Researcher: The target is a DUF6968 domain-containing protein from Acetobacteraceae: MDERADDVFATRTLEVDGVPCFHLRVFKPMPEDDGAYWRCRYVIEGPLTRHSGSQCGIDGMQALLHAIYILGVEAELSEENLTGRLSWDGQSKHFGFPPGDADPGRAEVIRLAQQSQSK

The starting antibody Fv, numbered sequentially along each chain (H: heavy, L: light), is: VH: QVQLQQPGTDLVKPGASVKLSCKASGYNLINFDMHWVKQRPGQGLEWIGNIRLRLGIINQNEKFKNKATLTVDKSSSTAYMHLSSLTSEDSAVYYCAIGKSLLDYWGQGTTLTVSS VL: DIVMTQSQKFMSTSVGDRVSVTCKASQNVDNWVAWYQQKPGQSPKALIYSASNRQSGVPDRFTGSGSGTDFTLTISDVQSEDLTEYFCEQNRWDLSTFGGGTKLEIK

Modeller: All structures and binding effects here are computed, and none has been tested experimentally.

Researcher: Suppose we introduce H:p.Ser101Arg/L:p.Ser50Arg/L:p.Trp93Phe/L:p.Asp94Arg. H:Ser101 grazes target Arg50, and L:Ser50 hydrogen-bonds to it. In CDR-L3, L:Trp93 rests on target Phe27, Arg41, Val43 and Ser52, while L:Asp94 forms a salt bridge with target Arg39. What happens to binding?

Modeller: Predicted binding decreases, and no reliable pose emerges. Three new arginines at positions facing target arginines may cause repulsion.

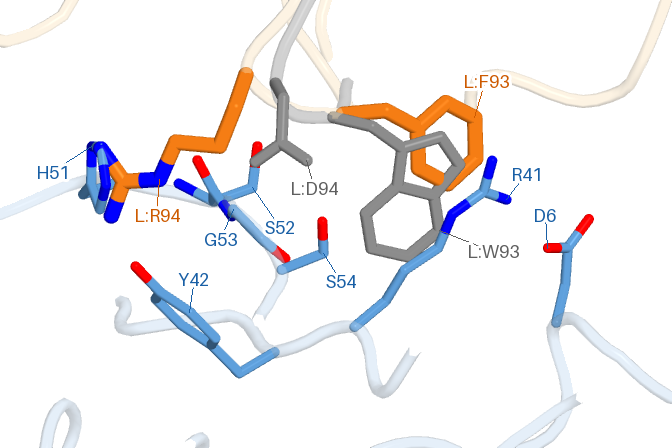
L:p.Asp94Arg/L:p.Trp93Phe overlaid on the parent pose near target Arg41 and Ser52, with old side chains gray, new ones orange and target residues blue. In every panel, a dashed line is a polar contact in that particular model; the text goes by what most predictions agree on, which may be fewer bonds.

Researcher: H:Asp33 and L:Asn91 brush target His51 and Ser52, respectively. H:Ile57 contacts target Ala113, and the L:Arg92 backbone hydrogen-bonds to Ser52. With H:p.Asp33Asn/H:p.Ile57Arg/L:p.Asn91Thr/L:p.Arg92Leu, would the complex be more or less stable?

Modeller: Less stable, by prediction, with the pose uncertain. Arginine may suit H:Ile57's nonpolar contact poorly, but the four effects are inseparable.

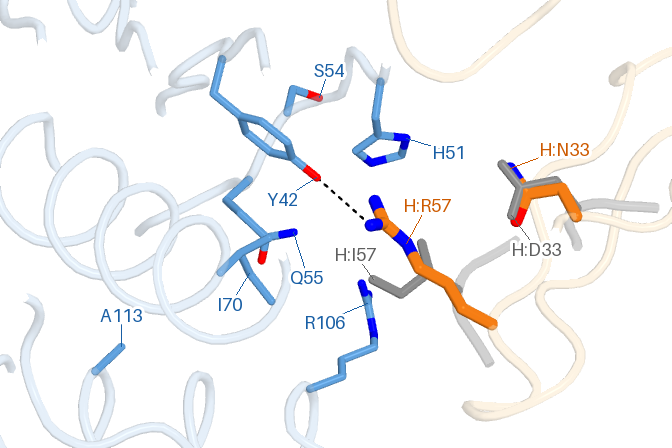
H:p.Ile57Arg/H:p.Asp33Asn near target His51, Ile70 and Ala113.

Researcher: L:Asn31 in CDR-L1 hydrogen-bonds to target Arg50, and L:Trp93 covers the strands around target Val43. Does L:p.Asn31Ser/L:p.Trp93Leu raise, lower or preserve binding?

Modeller: It is predicted to lower it. No dependable pose forms, perhaps because leucine covers less surface than tryptophan's two rings.

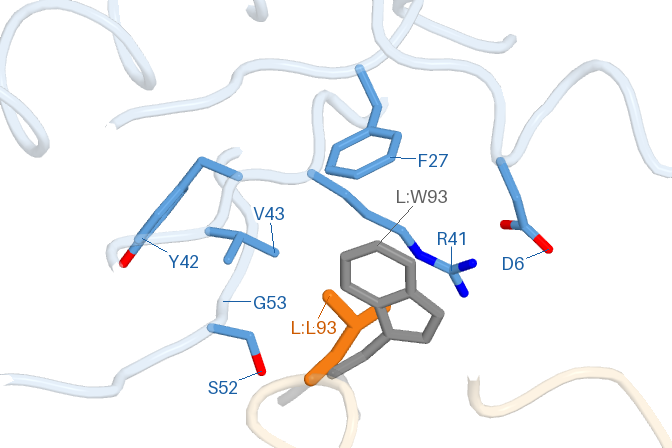
L:p.Trp93Leu overlaid on the parent pose near target Phe27, Arg41 and Val43.

Researcher: What would you expect from L:p.Ser50Asp/L:p.Asp94Leu? The CDR-L2 serine bonds to target Arg50, and the aspartate to target Arg39 and Ser54.

Modeller: Probably weaker binding, with the placement unresolved. Aspartate could complement Arg50, but leucine's side chain cannot hydrogen-bond, which may cost more.

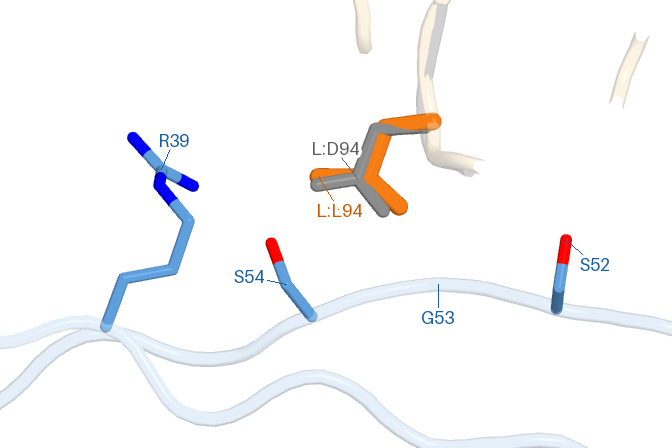
L:p.Asp94Leu overlaid on the parent pose near target Arg39 and Ser54.

Researcher: H:Arg54 in CDR-H2 leans on target Leu77, and L:Trp32 lies across target Glu45, Arg50, His51 and Ser52. What happens with H:p.Arg54Gln/L:p.Trp32Val?

Modeller: Computed binding decreases, without a convincing pose. Valine probably cannot replace the broad ring, though the lost arginine may also matter.

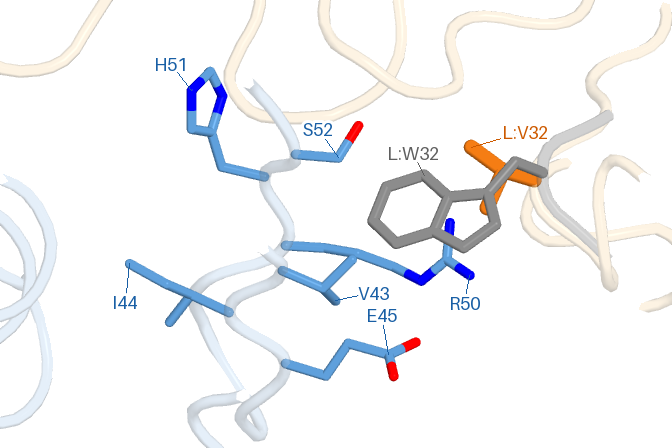
L:p.Trp32Val overlaid on the parent pose near target Glu45, Arg50 and His51.

Researcher: H:Gly56 just reaches target Gln114, and L:Trp32 covers the target's Arg50 strand. Would H:p.Gly56Ala/L:p.Trp32Ile make the complex more or less stable?

Modeller: Less stable in the prediction, and the pose is unsettled. A second branched replacement suggests that hydrophobicity alone cannot substitute for L:Trp32.

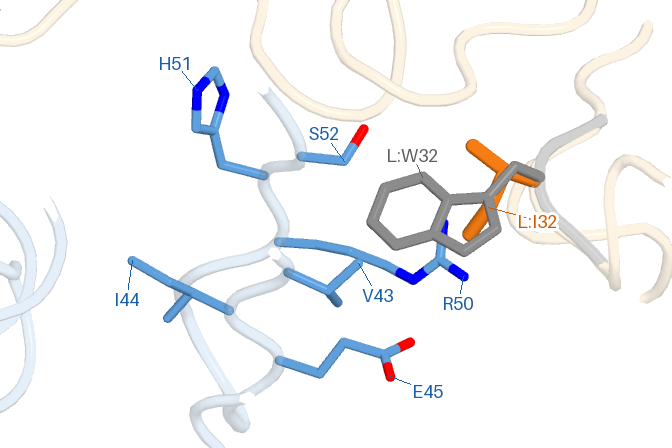
L:p.Trp32Ile overlaid on the parent pose near target Arg50, His51 and Ser52.

Researcher: H:Arg52 bonds to target Tyr42, His51 and Glu74, and H:Arg54 contacts target Leu77. H:Ser101 and L:Asn31 both meet target Arg50. Does H:p.Arg52Ile/H:p.Arg54Tyr/H:p.Ser101Thr/L:p.Asn31Leu raise, lower or preserve binding?

Modeller: It is expected to lower it, leaving no trustworthy pose. Losing several polar contacts at once is a plausible cause.

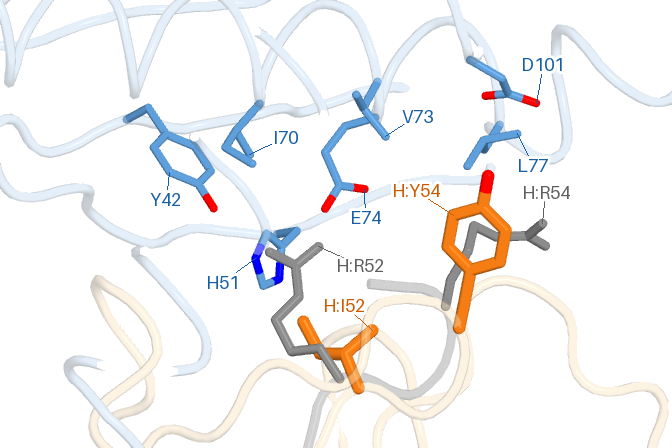
H:p.Arg54Tyr/H:p.Arg52Ile overlaid on the parent pose near target Tyr42, Glu74 and Leu77.

Researcher: What about H:p.Arg52Ser/L:p.Trp32Asp/L:p.Trp93Asp/L:p.Asp94Phe? The tryptophans flank target Ser52, while H:Arg52 and L:Asp94 pair with target Glu74 and Arg39, respectively.

Modeller: Predicted binding weakens, and the antibody finds no clear placement. Small, charged aspartates probably cannot supply the packing of either tryptophan.

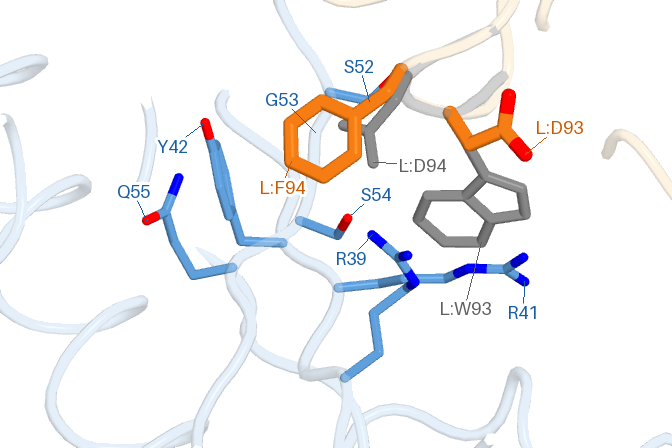
L:p.Trp93Asp/L:p.Asp94Phe overlaid on the parent pose near target Arg39, Arg41 and Ser52.

Researcher: Suppose we introduce H:p.Ser101Gly/L:p.Trp93Phe. The CDR-H3 serine skims target Arg50, and the tryptophan sits against target Phe27, Arg41 and Val43. What happens?

Modeller: Modelled binding decreases, with the pose in doubt. Phenylalanine may be too small despite being aromatic, or glycine may loosen its loop.

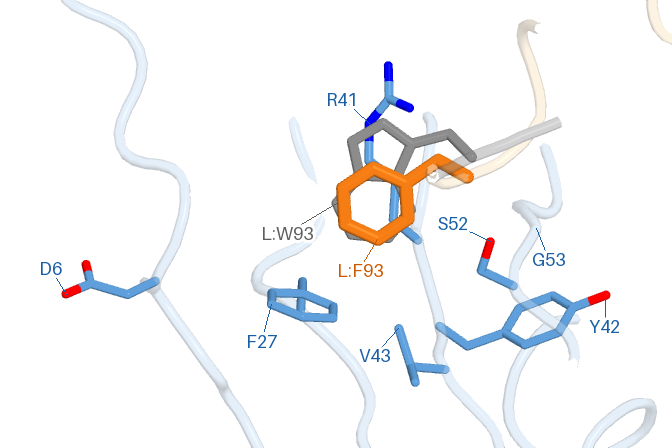
L:p.Trp93Phe near target Phe27, Arg41 and Val43.

Researcher: L:Trp32 packs against target Arg50 through Ser52, and L:Asp94 against target Gly53 and Ser54. More or less stable with L:p.Trp32Asn/L:p.Asp94Tyr?

Modeller: Less stable, as computed, with no firm pose. Asparagine gives up ring packing, and tyrosine may crowd the target strand.

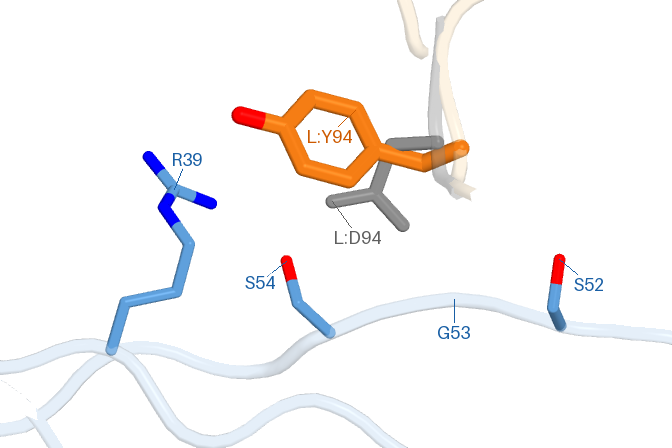
L:p.Asp94Tyr overlaid on the parent pose near target Arg39, Gly53 and Ser54.

Researcher: H:Leu55 contacts target Val73 and Gln114, H:Gly56 grazes Gln114, and H:Asn59 has no steady partner. L:Asp94 bonds to target Arg39 and Ser54. Does H:p.Leu55Ile/H:p.Gly56Phe/H:p.Asn59Thr/L:p.Asp94Asn raise, lower or preserve binding?

Modeller: It roughly preserves predicted binding, so the starting design remains the parent sequence. H:Ile55 meets target Ile70 and keeps the backbone bond to Gln114, while H:Phe56 and H:Thr59 make only glancing contacts. L:Asn94 packs against target His51 without the old bonds, suggesting that a small polar residue can serve here without a charge.

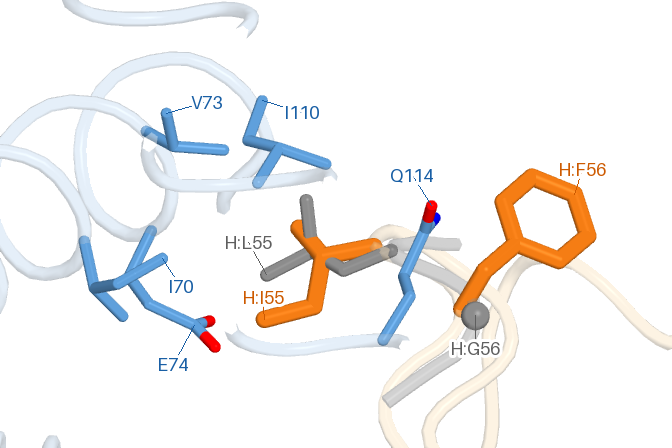
H:p.Leu55Ile/H:p.Gly56Phe near target Ile70, Val73 and Gln114.

Researcher: What would you expect from H:p.Asn28Lys/H:p.Asn31Thr/H:p.Arg54Tyr/L:p.Arg92Asn? The CDR-H1 asparagines lack steady contacts, H:Arg54 touches target Leu77, and L:Arg92's backbone bonds to target Ser52.

Modeller: Probably weaker binding, with no credible pose. Every variant replacing H:Arg54 has fared worse, so its charge may matter, though it never changes alone.

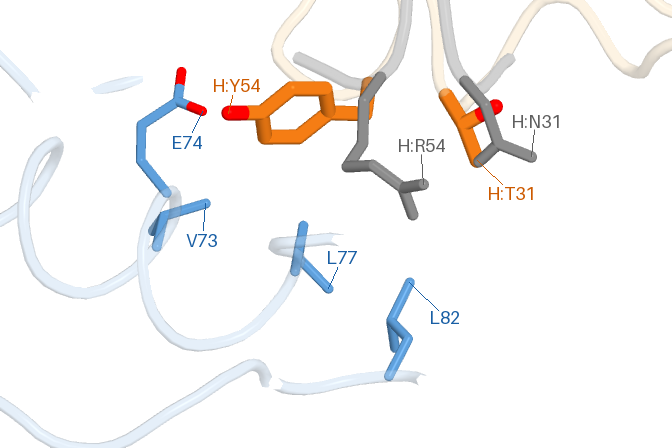
H:p.Arg54Tyr/H:p.Asn31Thr overlaid on the parent pose near target Val73, Glu74 and Leu77.

Researcher: L:Asn31 hydrogen-bonds to target Arg50, and L:Arg92 reaches target Ser52 through its backbone. What happens with L:p.Asn31Asp/L:p.Arg92Leu?

Modeller: Predicted binding increases, and this becomes the parent sequence. L:Asp31 forms a salt bridge with Arg50, plausibly outweighing the like charge of nearby target Glu45. L:Leu92 only brushes Ser52, but L:Trp93 gains a backbone-to-backbone bond there. L:Asp94 trades target Arg39 and Ser54 contacts for a bond to target His51. L:p.Arg92Leu also appeared in a poorer variant, so its contribution is unclear.

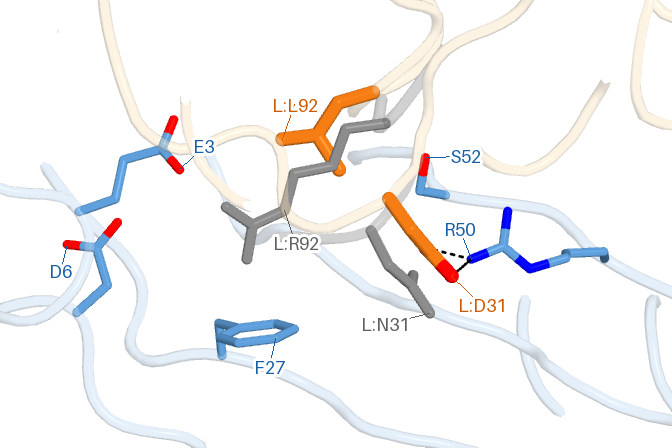
L:p.Arg92Leu/L:p.Asn31Asp near target Phe27, Arg50 and Ser52.

Researcher: H:Arg52 bonds to target Tyr42, His51 and Glu74, and L:Ser50 to target Arg50. More or less stable with H:p.Arg52His/L:p.Ser50Gln?

Modeller: Far more stable by prediction, giving a new parent sequence. The pose shifts: H:His52 packs against target Ile70, H:Leu55 reaches target Tyr69 and H:Asn31 meets target Leu77. H:Arg54 leaves Leu77 and swaps its salt bridge from target Glu74 to Glu76. L:Gln50 only skims Arg50, and L:Trp93 loses a backbone bond to target Ser52. The compact ring may help CDR-H2 settle on the helix, though neither mutation is isolated.

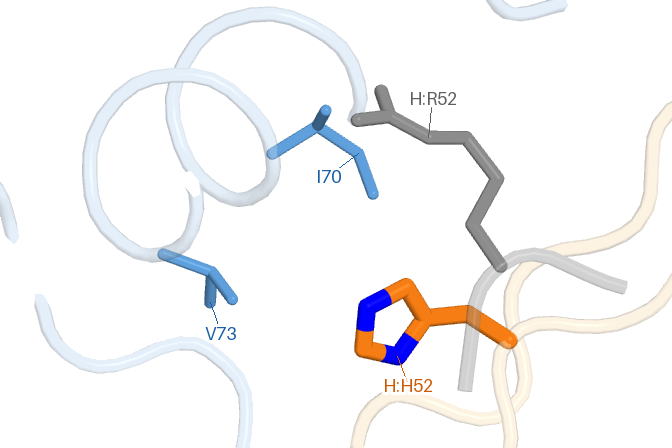
H:p.Arg52His near target Ile70 and Val73, with the old binder overlaid on the new pose.

Researcher: H:Ile30 has no steady contact, H:Asn31 touches target Leu77, H:Ile57 rests on target His66, Tyr69 and Ile70, and L:Gln50 grazes target Arg50. Does H:p.Ile30Leu/H:p.Asn31Lys/H:p.Ile57Leu/L:p.Gln50Ser raise, lower or preserve binding?

Modeller: It raises predicted binding, and all four mutations are kept. H:Lys31 retains Leu77 and adds a salt bridge to target Glu79, while H:Leu30 lightly touches that helix. H:Leu57 packs against target Gln55, His66 and Ile70, and the restored L:Ser50 regains its Arg50 bond. H:Lys100 and H:Ser101 also gain contacts with target His51 and Arg50, respectively. Better charge pairing and packing probably share the credit.

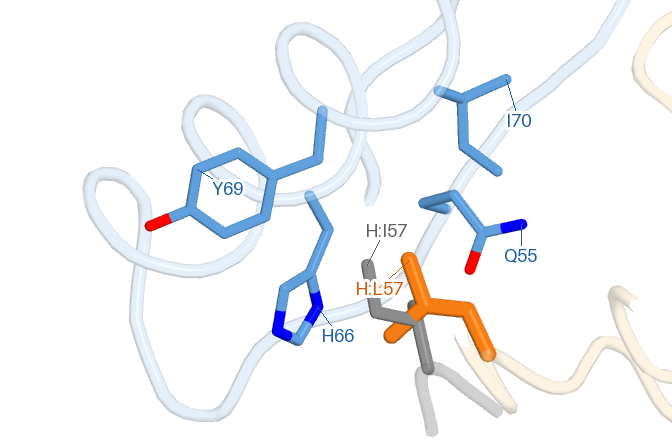
H:p.Ile57Leu near target Gln55, His66, Tyr69 and Ile70.

Researcher: Which design is best overall?

Modeller: This last variant, whose modelled interface is confident and whose predicted binding is far better than the start's. It carries H:p.Ile30Leu/H:p.Asn31Lys/H:p.Arg52His/H:p.Ile57Leu/L:p.Asn31Asp/L:p.Arg92Leu: VH: QVQLQQPGTDLVKPGASVKLSCKASGYNLLKFDMHWVKQRPGQGLEWIGNIHLRLGLINQNEKFKNKATLTVDKSSSTAYMHLSSLTSEDSAVYYCAIGKSLLDYWGQGTTLTVSS VL: DIVMTQSQKFMSTSVGDRVSVTCKASQNVDDWVAWYQQKPGQSPKALIYSASNRQSGVPDRFTGSGSGTDFTLTISDVQSEDLTEYFCEQNLWDLSTFGGGTKLEIK

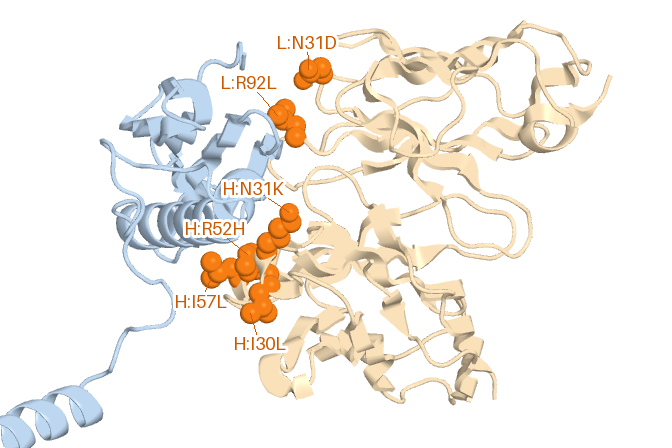
The final complex, with the target pale blue, the binder pale orange and side chains differing from the start as orange spheres.

Researcher: What does this target want from a binder?

Modeller: On its strands, the predictions favor broad rings at L:Trp32 and L:Trp93, with backbone bonds from CDR-L3 to target Ser52 and Ser54. Target Arg50 suits acidic L:Asp31 and the small polar L:Ser50 and H:Ser101.

Around target Ile70, they favor compact H:His52 and nonpolar H:Leu55 and H:Leu57. Positive charges at H:Lys31, H:Lys100 and H:Arg54 pair with target Glu79, Glu74 and Asp101, respectively.

They disfavor replacing either tryptophan or H:Arg54, and putting bulky or hydrophobic side chains at L:Asp94, although these lessons all come from combined mutations.